Mutating a minibinder against a Mycolicibacterium CdiI immunity protein

The target was a CdiI immunity protein domain-containing protein from Mycolicibacterium.

Target sequence: MSEDSVSYAIQQFFGGNFHQDWDLEAENWQSVIDNYAVGKGPSRLHALAQDIDDLRQMHGEDELKVLMPRRAHAAYNPRPITYKEWLGLVADRLRGHAAAIEGGAAH

Starting minibinder: SKGEEEVVRFNGEVFIHMVRKSKGVEPERFARAAARQTQKLLGEEAAEEFEREISKYPEPSLEEIKKVLRKIVRKYLGDYPDLREKILKALQ

Here is the predicted structure of the unmutated complex.
């Protein structure tokens, strides 16, 4: 039983934000992250970024190609970059939002 | 409060973005996005009412979905009348 390969936080984040109609709500994946971050506190953003880093460090690309659509419910395909690369960029962008909030500059 | 207002106004702009992108979109895709954005902007009660109203149409058109959205926005977005009017204009 490998139900525990993808955390609840990961499932909620990717399934809720990179759903099959995500492109009606955002121009690109960066905008999806920016929209998500509105109204979030920095500890939630840091915690999510850490969960994403743990996921991408724990799995190879061949595993992520299966896990991300099937277990995380992500409808976004990051081609031409890998899932591993894309997840790193997502975590970095979430941390960027957290740092901006911590620095007292809301954007 | 001030933080709440900023979130509402941002979510309103995302809602408007969705409406502006609806041209030529399959109605089923638009209905799903509309339900999600209604919940984000207006809360769970509004989203539940949207789903009940839209379920009256077996295959709603884009215009029927927009008609339901106008009804919901008028009912639930009373605290921000300038945003409400902007959204209603986009829904014409």
């Amino acid at each position: 039983m490998s139900e525990d390969s993808v955390s609840y936080a990961i499932q909620q984040f990717f399934g809720g934000n990179f759903h099959q109609d995500w492109d009606l709500e955002a121009e690109n994946w960066q905008s999806v992250i920016d929209n998500y971050a509105v109204g979030k506190g920095p500890s939630r953003l840091h915690a999510l970024a850490q969960d994403i880093d743990d996921l991408r460090q724990m799995h190879g690309e061949d595993e992520l190609k299966v896990l991300m659509p099937r277990r995380a419910h992500a409808a976004y395909n990051p081609r031409p970059i890998t899932y591993k690369e894309w997840l790193g960029l997502v975590a970095d962008r979430l941390r960027g939002h957290a740092a901006a909030i911590e620095g007292g500059a809301a954007h | 409060s001030k933080g709440e207002e900023e979130v509402v106004r941002f979510n309103g702009e995302v809602f408007i973005h969705m409406v502006r992108k609806s041209k030529g979109v399959e109605p089923e895709r638009f209905a799903r996005a509309a339900a999600r954005q209604t919940q984000k902007l207006l809360g769970e009660e509004a989203a539940e009412e949207f789903e009940r109203e839209i379920s009256k149409y077996p295959e709603p058109s884009l215009e029927e979905i927009k008609k339901v959205l106008r009804k919901i926005v008028r009912k639930y977005l009373g605290d921000y009348p300038d945003l409400r009017e902007k959204i209603l204009k986009a829904l014409q």

All structures, and all effects of mutations on binding, were computed rather than measured.

Round 1 made His17→Phe in the binder's first helix, and the design ranked far higher than the start. His17 had rested against the target's Glu25 and Glu27, whereas the phenyl ring covered the whole stretch from Leu24 to Glu27. Nearby, the binder's Val14 came into contact with target Glu25, while its Val7 lost touch with target Val38 and its Lys21 lost a hydrogen bond to the backbone of target Asp23. The larger, less polar ring probably fitted this surface better, since even glutamates offer carbon atoms to pack against. This design became the reference, the best so far and the basis for the next mutation.

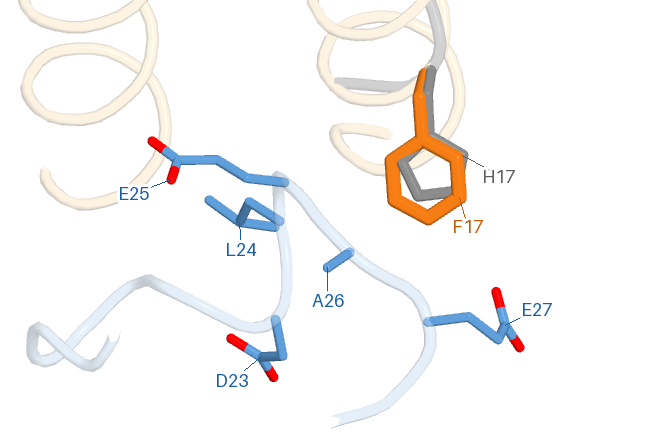
His17→Phe beside target residues Asp23 to Glu27, with the old side chain in gray, the new one in orange and the target in blue. In every panel, a dashed line is a polar contact in that particular model; the text follows the consensus of the predictions, so the two can differ.

In round 2, Arg32→Gln in the binder's second helix was predicted to bind far more weakly. Arg32 had formed a salt bridge with Asp21 in a target loop, a pairing of opposite charges that neutral glutamine cannot reproduce. The mutant could not be placed reliably on the target, so the lost charge was only a likely cause. The reference kept Arg32.

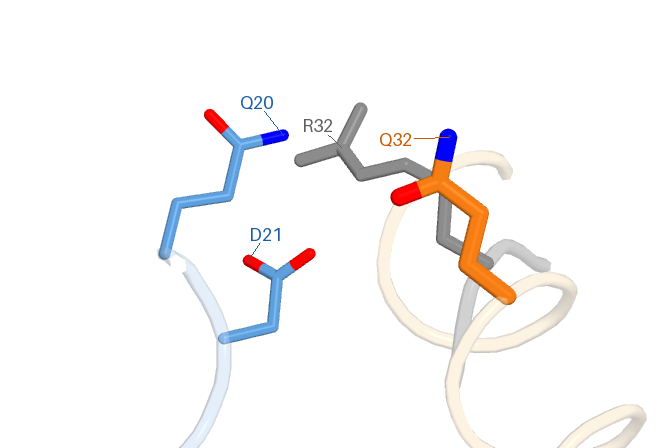
Arg32→Gln with the target's Gln20 and Asp21.

Round 3 tried Ala33→Arg, the next position along that helix, and it ranked far lower. The alanine's methyl group had sat against the target's Leu24. No trustworthy bound arrangement emerged with arginine, but a long, charged side chain plausibly could not fit where a methyl met a leucine. Ala33 stayed.

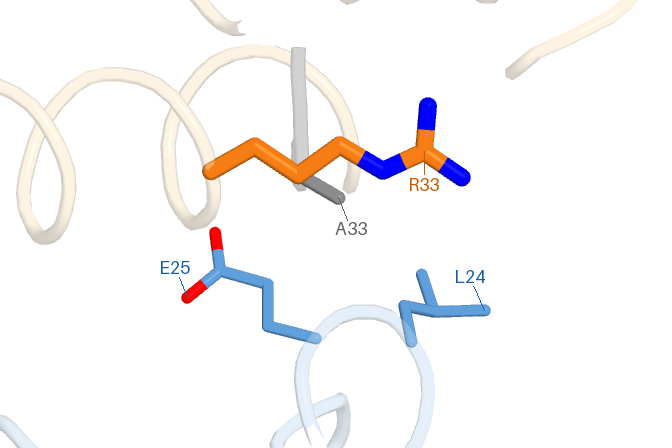
Ala33→Arg with the target's Leu24 and Glu25.

With Phe10→Arg in round 4, the modelled interaction got stronger. Phe10, in the binder's first helix, had leaned on the target's Asn35 and Val38. Arginine preserved those contacts and added a hydrogen bond to Asn35. The binder's Glu6 also reached target Val38, and its Val14 reached target Asn35. A flexible side chain may have settled against this partly polar patch more easily than a rigid ring. The design carrying Phe17 and Arg10 became the reference.

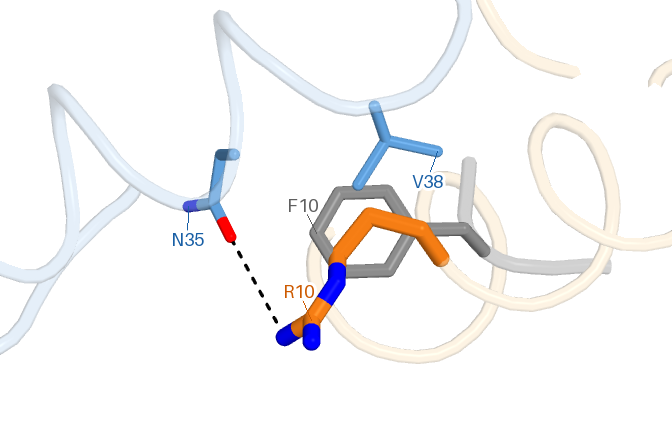
Phe10→Arg with the target's Asn35 and Val38.

Gln39→Ser, in round 5, left predicted binding about the same. Neither side chain made a lasting contact with the target from this position in the binder's second helix. The binder's Lys21 lost its contact with target Leu24 at no evident cost, and the mutation was not kept.

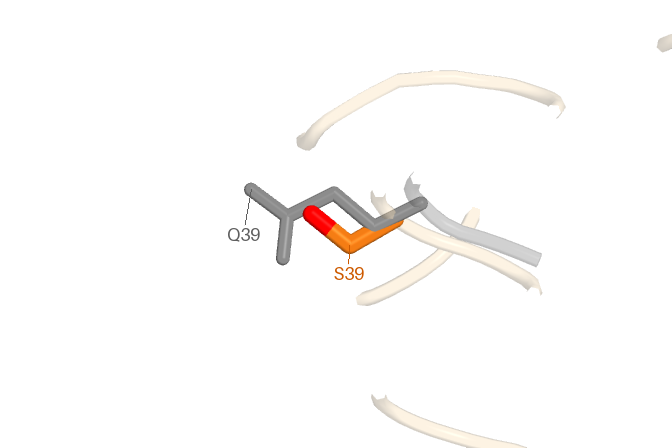
Gln39→Ser, with no target residue near enough to draw.

Round 6 placed Glu44→Pro in the binder's third helix, and the design ranked about level with the reference. Neither residue engaged the target steadily. Proline can disrupt a helix because it lacks a backbone amide hydrogen, but no penalty showed in the predicted binding. The reference was unchanged.

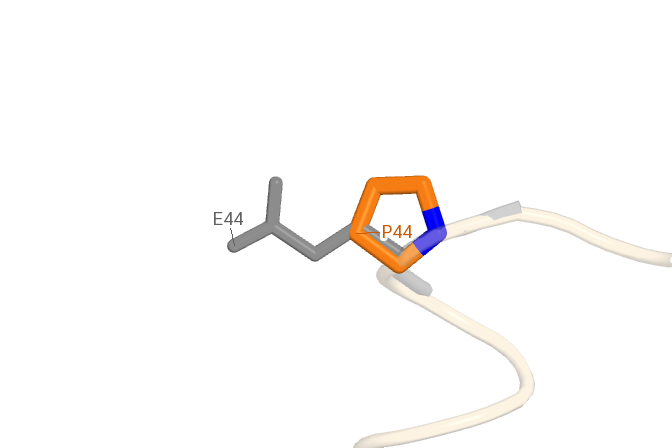
Glu44→Pro, with no target residue close enough to show.

In round 7, Glu13→Gln made little difference to the modelled interaction. Removing a negative charge might seem useful against an acidic surface, but this position in the binder's first helix had no stable target contact before or after. Binder Lys21 again slipped off target Leu24, and Glu13 was retained.

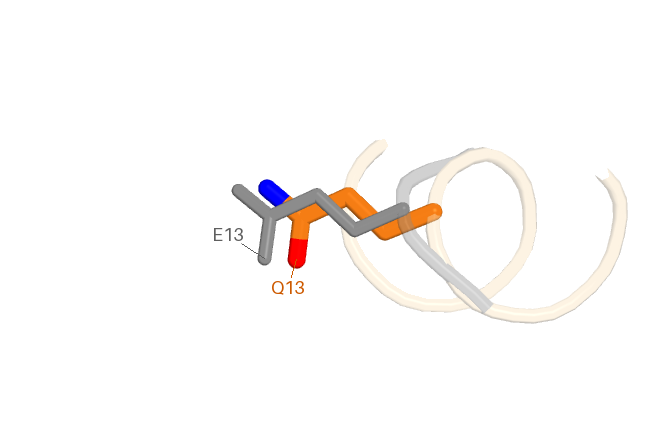
Glu13→Gln, with no target residue within drawing range.

Round 8 tested Arg32→Asn, which was expected to hurt binding. The salt bridge from binder Arg32 to target Asp21 gave way to a glancing contact. Asparagine is polar, but it is short and uncharged, so it probably lacked both the reach and the attraction to hold the carboxylate. It was set aside.

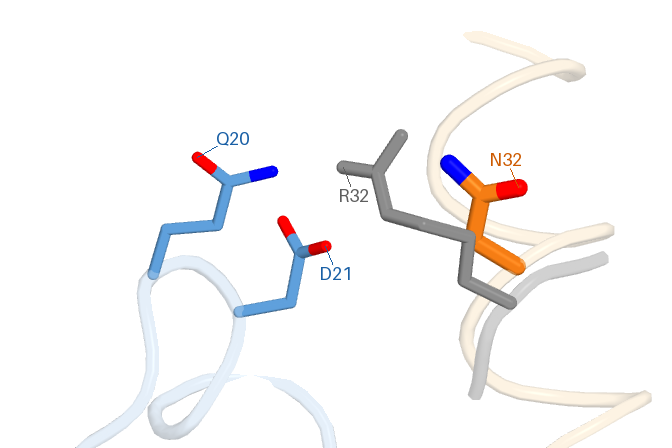
Arg32→Asn with the target's Gln20 and Asp21.

The round 9 mutant, Arg36→Ser, was predicted to bind worse. From the binder's second helix, Arg36 had hydrogen-bonded to the backbone of target Gly16, both hydrogen-bonded to and lain against target His19, and formed a salt bridge with target Glu25. Serine only grazed Glu25. A new contact between binder Arg29 and target Asp21 evidently did not compensate. Arginine's broad, charged tip can serve several partners at once, which a small hydroxyl was unlikely to match, and Arg36 stayed.

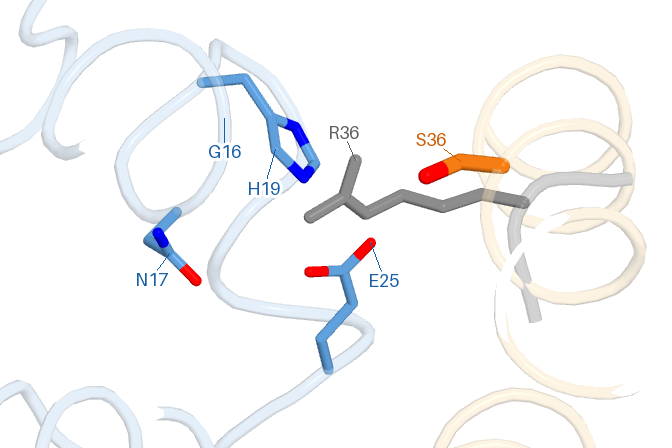
Arg36→Ser with the target's Gly16, Asn17, His19 and Glu25.

Round 10 brought Val14→Ile in the binder's first helix, with essentially no change in rank. Isoleucine met the target's Glu25 and Asn35 just as valine had. The extra carbon seemed to be accommodated without finding a new partner, and the reference kept valine.

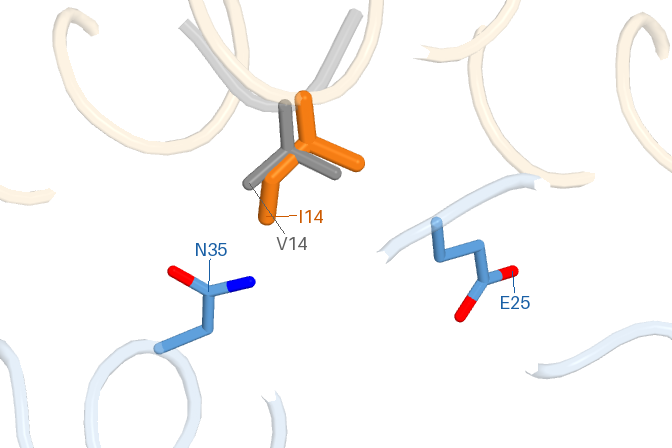
Val14→Ile with the target's Glu25 and Asn35.

In round 11, Arg10→Leu was predicted to bind about as well as the reference. Leucine still lay against the target's Asn35 and Val38, but the hydrogen bond to Asn35 disappeared, as did binder Val14's contact with that residue. This suggested that the gain in round 4 did not require the hydrogen bond or the positive charge. What arginine and leucine share, and phenylalanine lacks, is a flexible, non-aromatic side chain, which may have been the better fit. Arg10 remained in the reference.

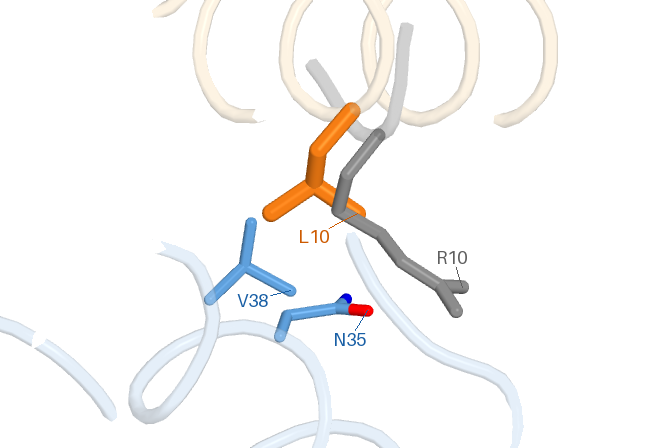
Arg10→Leu with the target's Asn35 and Val38.

Phe17→Ile followed in round 12 and made the modelled interaction much weaker. Where the binder's ring had spanned target Leu24 to Glu27, isoleucine touched only Glu25. Binder Lys21 gained a salt bridge with target Glu27, but that did not rescue the design. Hydrophobicity alone was apparently insufficient here, and the ring's broad, flat shape probably mattered. Phe17 was kept.

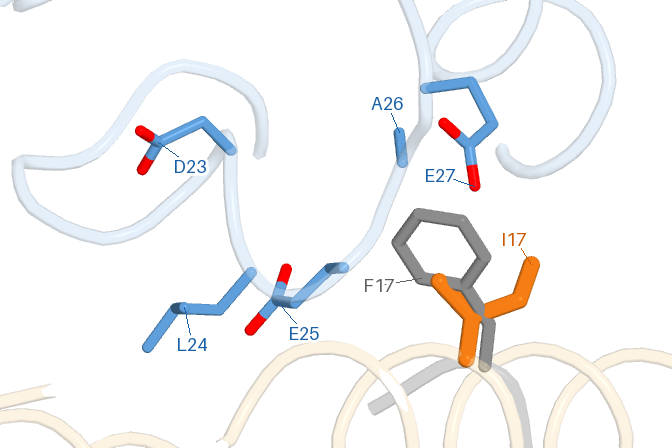
Phe17→Ile with target residues Asp23 to Glu27.

Round 13 tried Phe17→Arg, and it ranked far below the reference. The arginine hydrogen-bonded to the target backbone at Asp23, Leu24 and Ala26, lay along Glu25 to Glu27, and formed a salt bridge with Glu27. Target Leu24, however, lost its packing against both this position and binder Lys21. So many new polar contacts did not readily explain the result. Possibly they failed to repay the cost of stripping water from arginine and giving up the ring's nonpolar cover. The reference again kept Phe17.

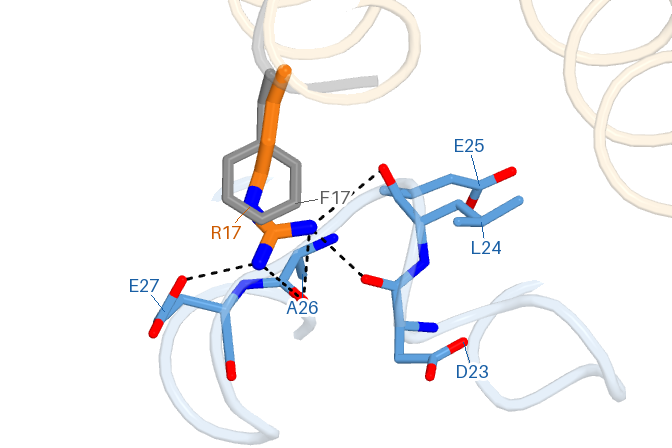
Phe17→Arg with target residues Asp23 to Glu27.

In round 14, Arg36→Gln was predicted to bind more weakly. Glutamine merely brushed the target's His19 and Glu25, and the arginine's hydrogen bonds and salt bridge were gone. Taken with the serine result, this suggested that a neutral polar group, short or long, could not replace arginine's combination of reach, charge and hydrogen-bond donors. The mutation was dropped.

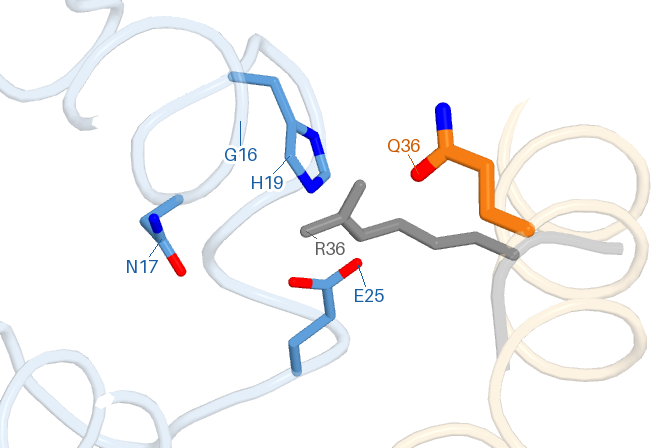
Arg36→Gln with the target's Gly16, Asn17, His19 and Glu25.

Round 15 made Arg29→Leu in the binder's second helix, a change expected to hurt binding greatly. Arg29 had formed salt bridges with the target's Asp21 and Asp23 while resting against its Leu24. Leucine made only faint contact with Asp21 and Leu24. It appeared to give up the charge pairing without gaining a useful hydrophobic contact in return, and Arg29 stayed.

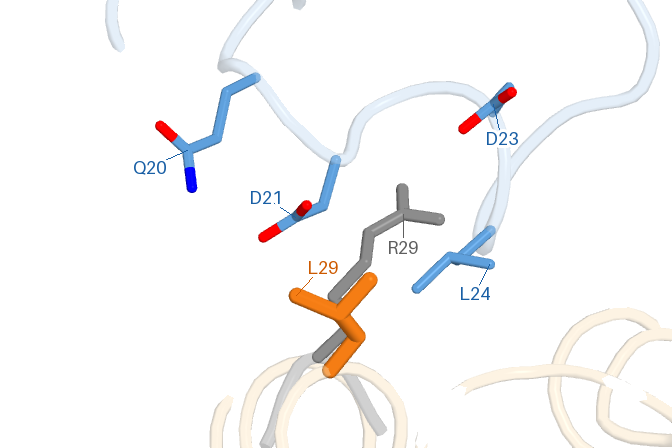
Arg29→Leu with the target's Gln20, Asp21, Asp23 and Leu24.

Round 16 repeated Arg32→Gln, now on the reference containing Arg10, and once more it ranked far lower. This time the model showed glutamine scarcely reaching target Asp21, with the salt bridge gone and binder Lys21 parted from target Leu24. Both neutral amides tried here thus pointed to a need for the charge pair, although the contacts did not explain why glutamine cost more than asparagine. Arg32 was retained.

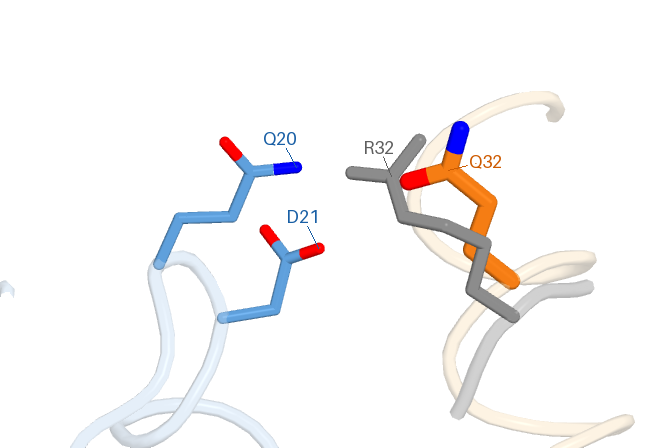
Arg32→Gln beside the target's Gln20 and Asp21.

In round 17, Glu6→Asp in the binder's first helix left the ranking about where it was. Glu6 had rested on target Val38, which the shorter aspartate hardly reached. That contact therefore seemed to contribute little, and the mutation was not adopted.

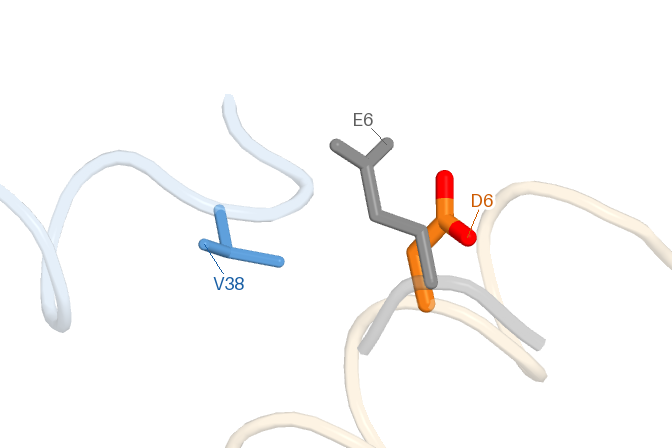
Glu6→Asp with the target's Val38.

The best design overall was the reference set in round 4, Phe10→Arg/His17→Phe. It was predicted to bind far more tightly than the start, and its interface was modelled with confidence.

Final minibinder: SKGEEEVVRRNGEVFIFMVRKSKGVEPERFARAAARQTQKLLGEEAAEEFEREISKYPEPSLEEIKKVLRKIVRKYLGDYPDLREKILKALQ

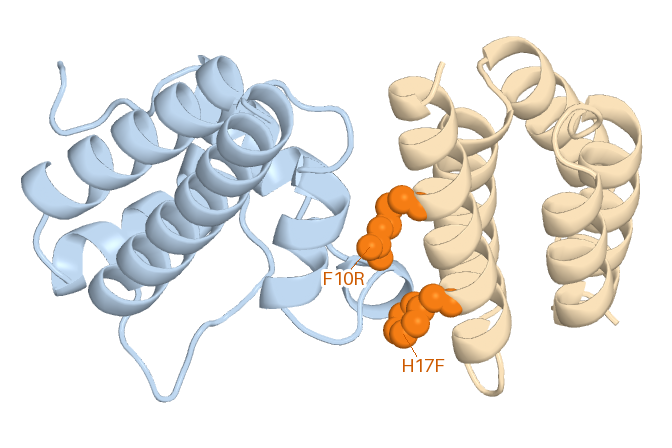
The whole final complex, with the target in pale blue, the binder in pale orange and the side chains of Phe10→Arg/His17→Phe as orange spheres.

The predictions favored a binder that met the target's acidic stretch with arginines along its second helix: Arg29 for target Asp21 and Asp23, Arg32 for target Asp21, and Arg36 for target Glu25, His19 and the Gly16 backbone. Every neutral replacement tried at these positions ranked lower. They also favored a flat, nonpolar ring at binder position 17, where phenylalanine far outranked histidine, isoleucine and arginine, and small alanine over arginine at position 33, facing target Leu24. The binder's Gln37 hydrogen-bonded to target Glu25, and its Lys21 and Val25 touched target Leu24, but these were never varied.

Near the target's Asn35 and Val38 the predictions were more tolerant, accepting arginine or leucine in preference to phenylalanine at binder position 10, valine or isoleucine at 14, and either acidic residue at 6. Mutations at binder positions 13, 39 and 44, which had no steady target contact, brought no gain. The changes to avoid, by these predictions, were removing the arginines at 29, 32 and 36, giving up the ring at 17, and adding arginine at 17 or 33 simply because the target surface was acidic.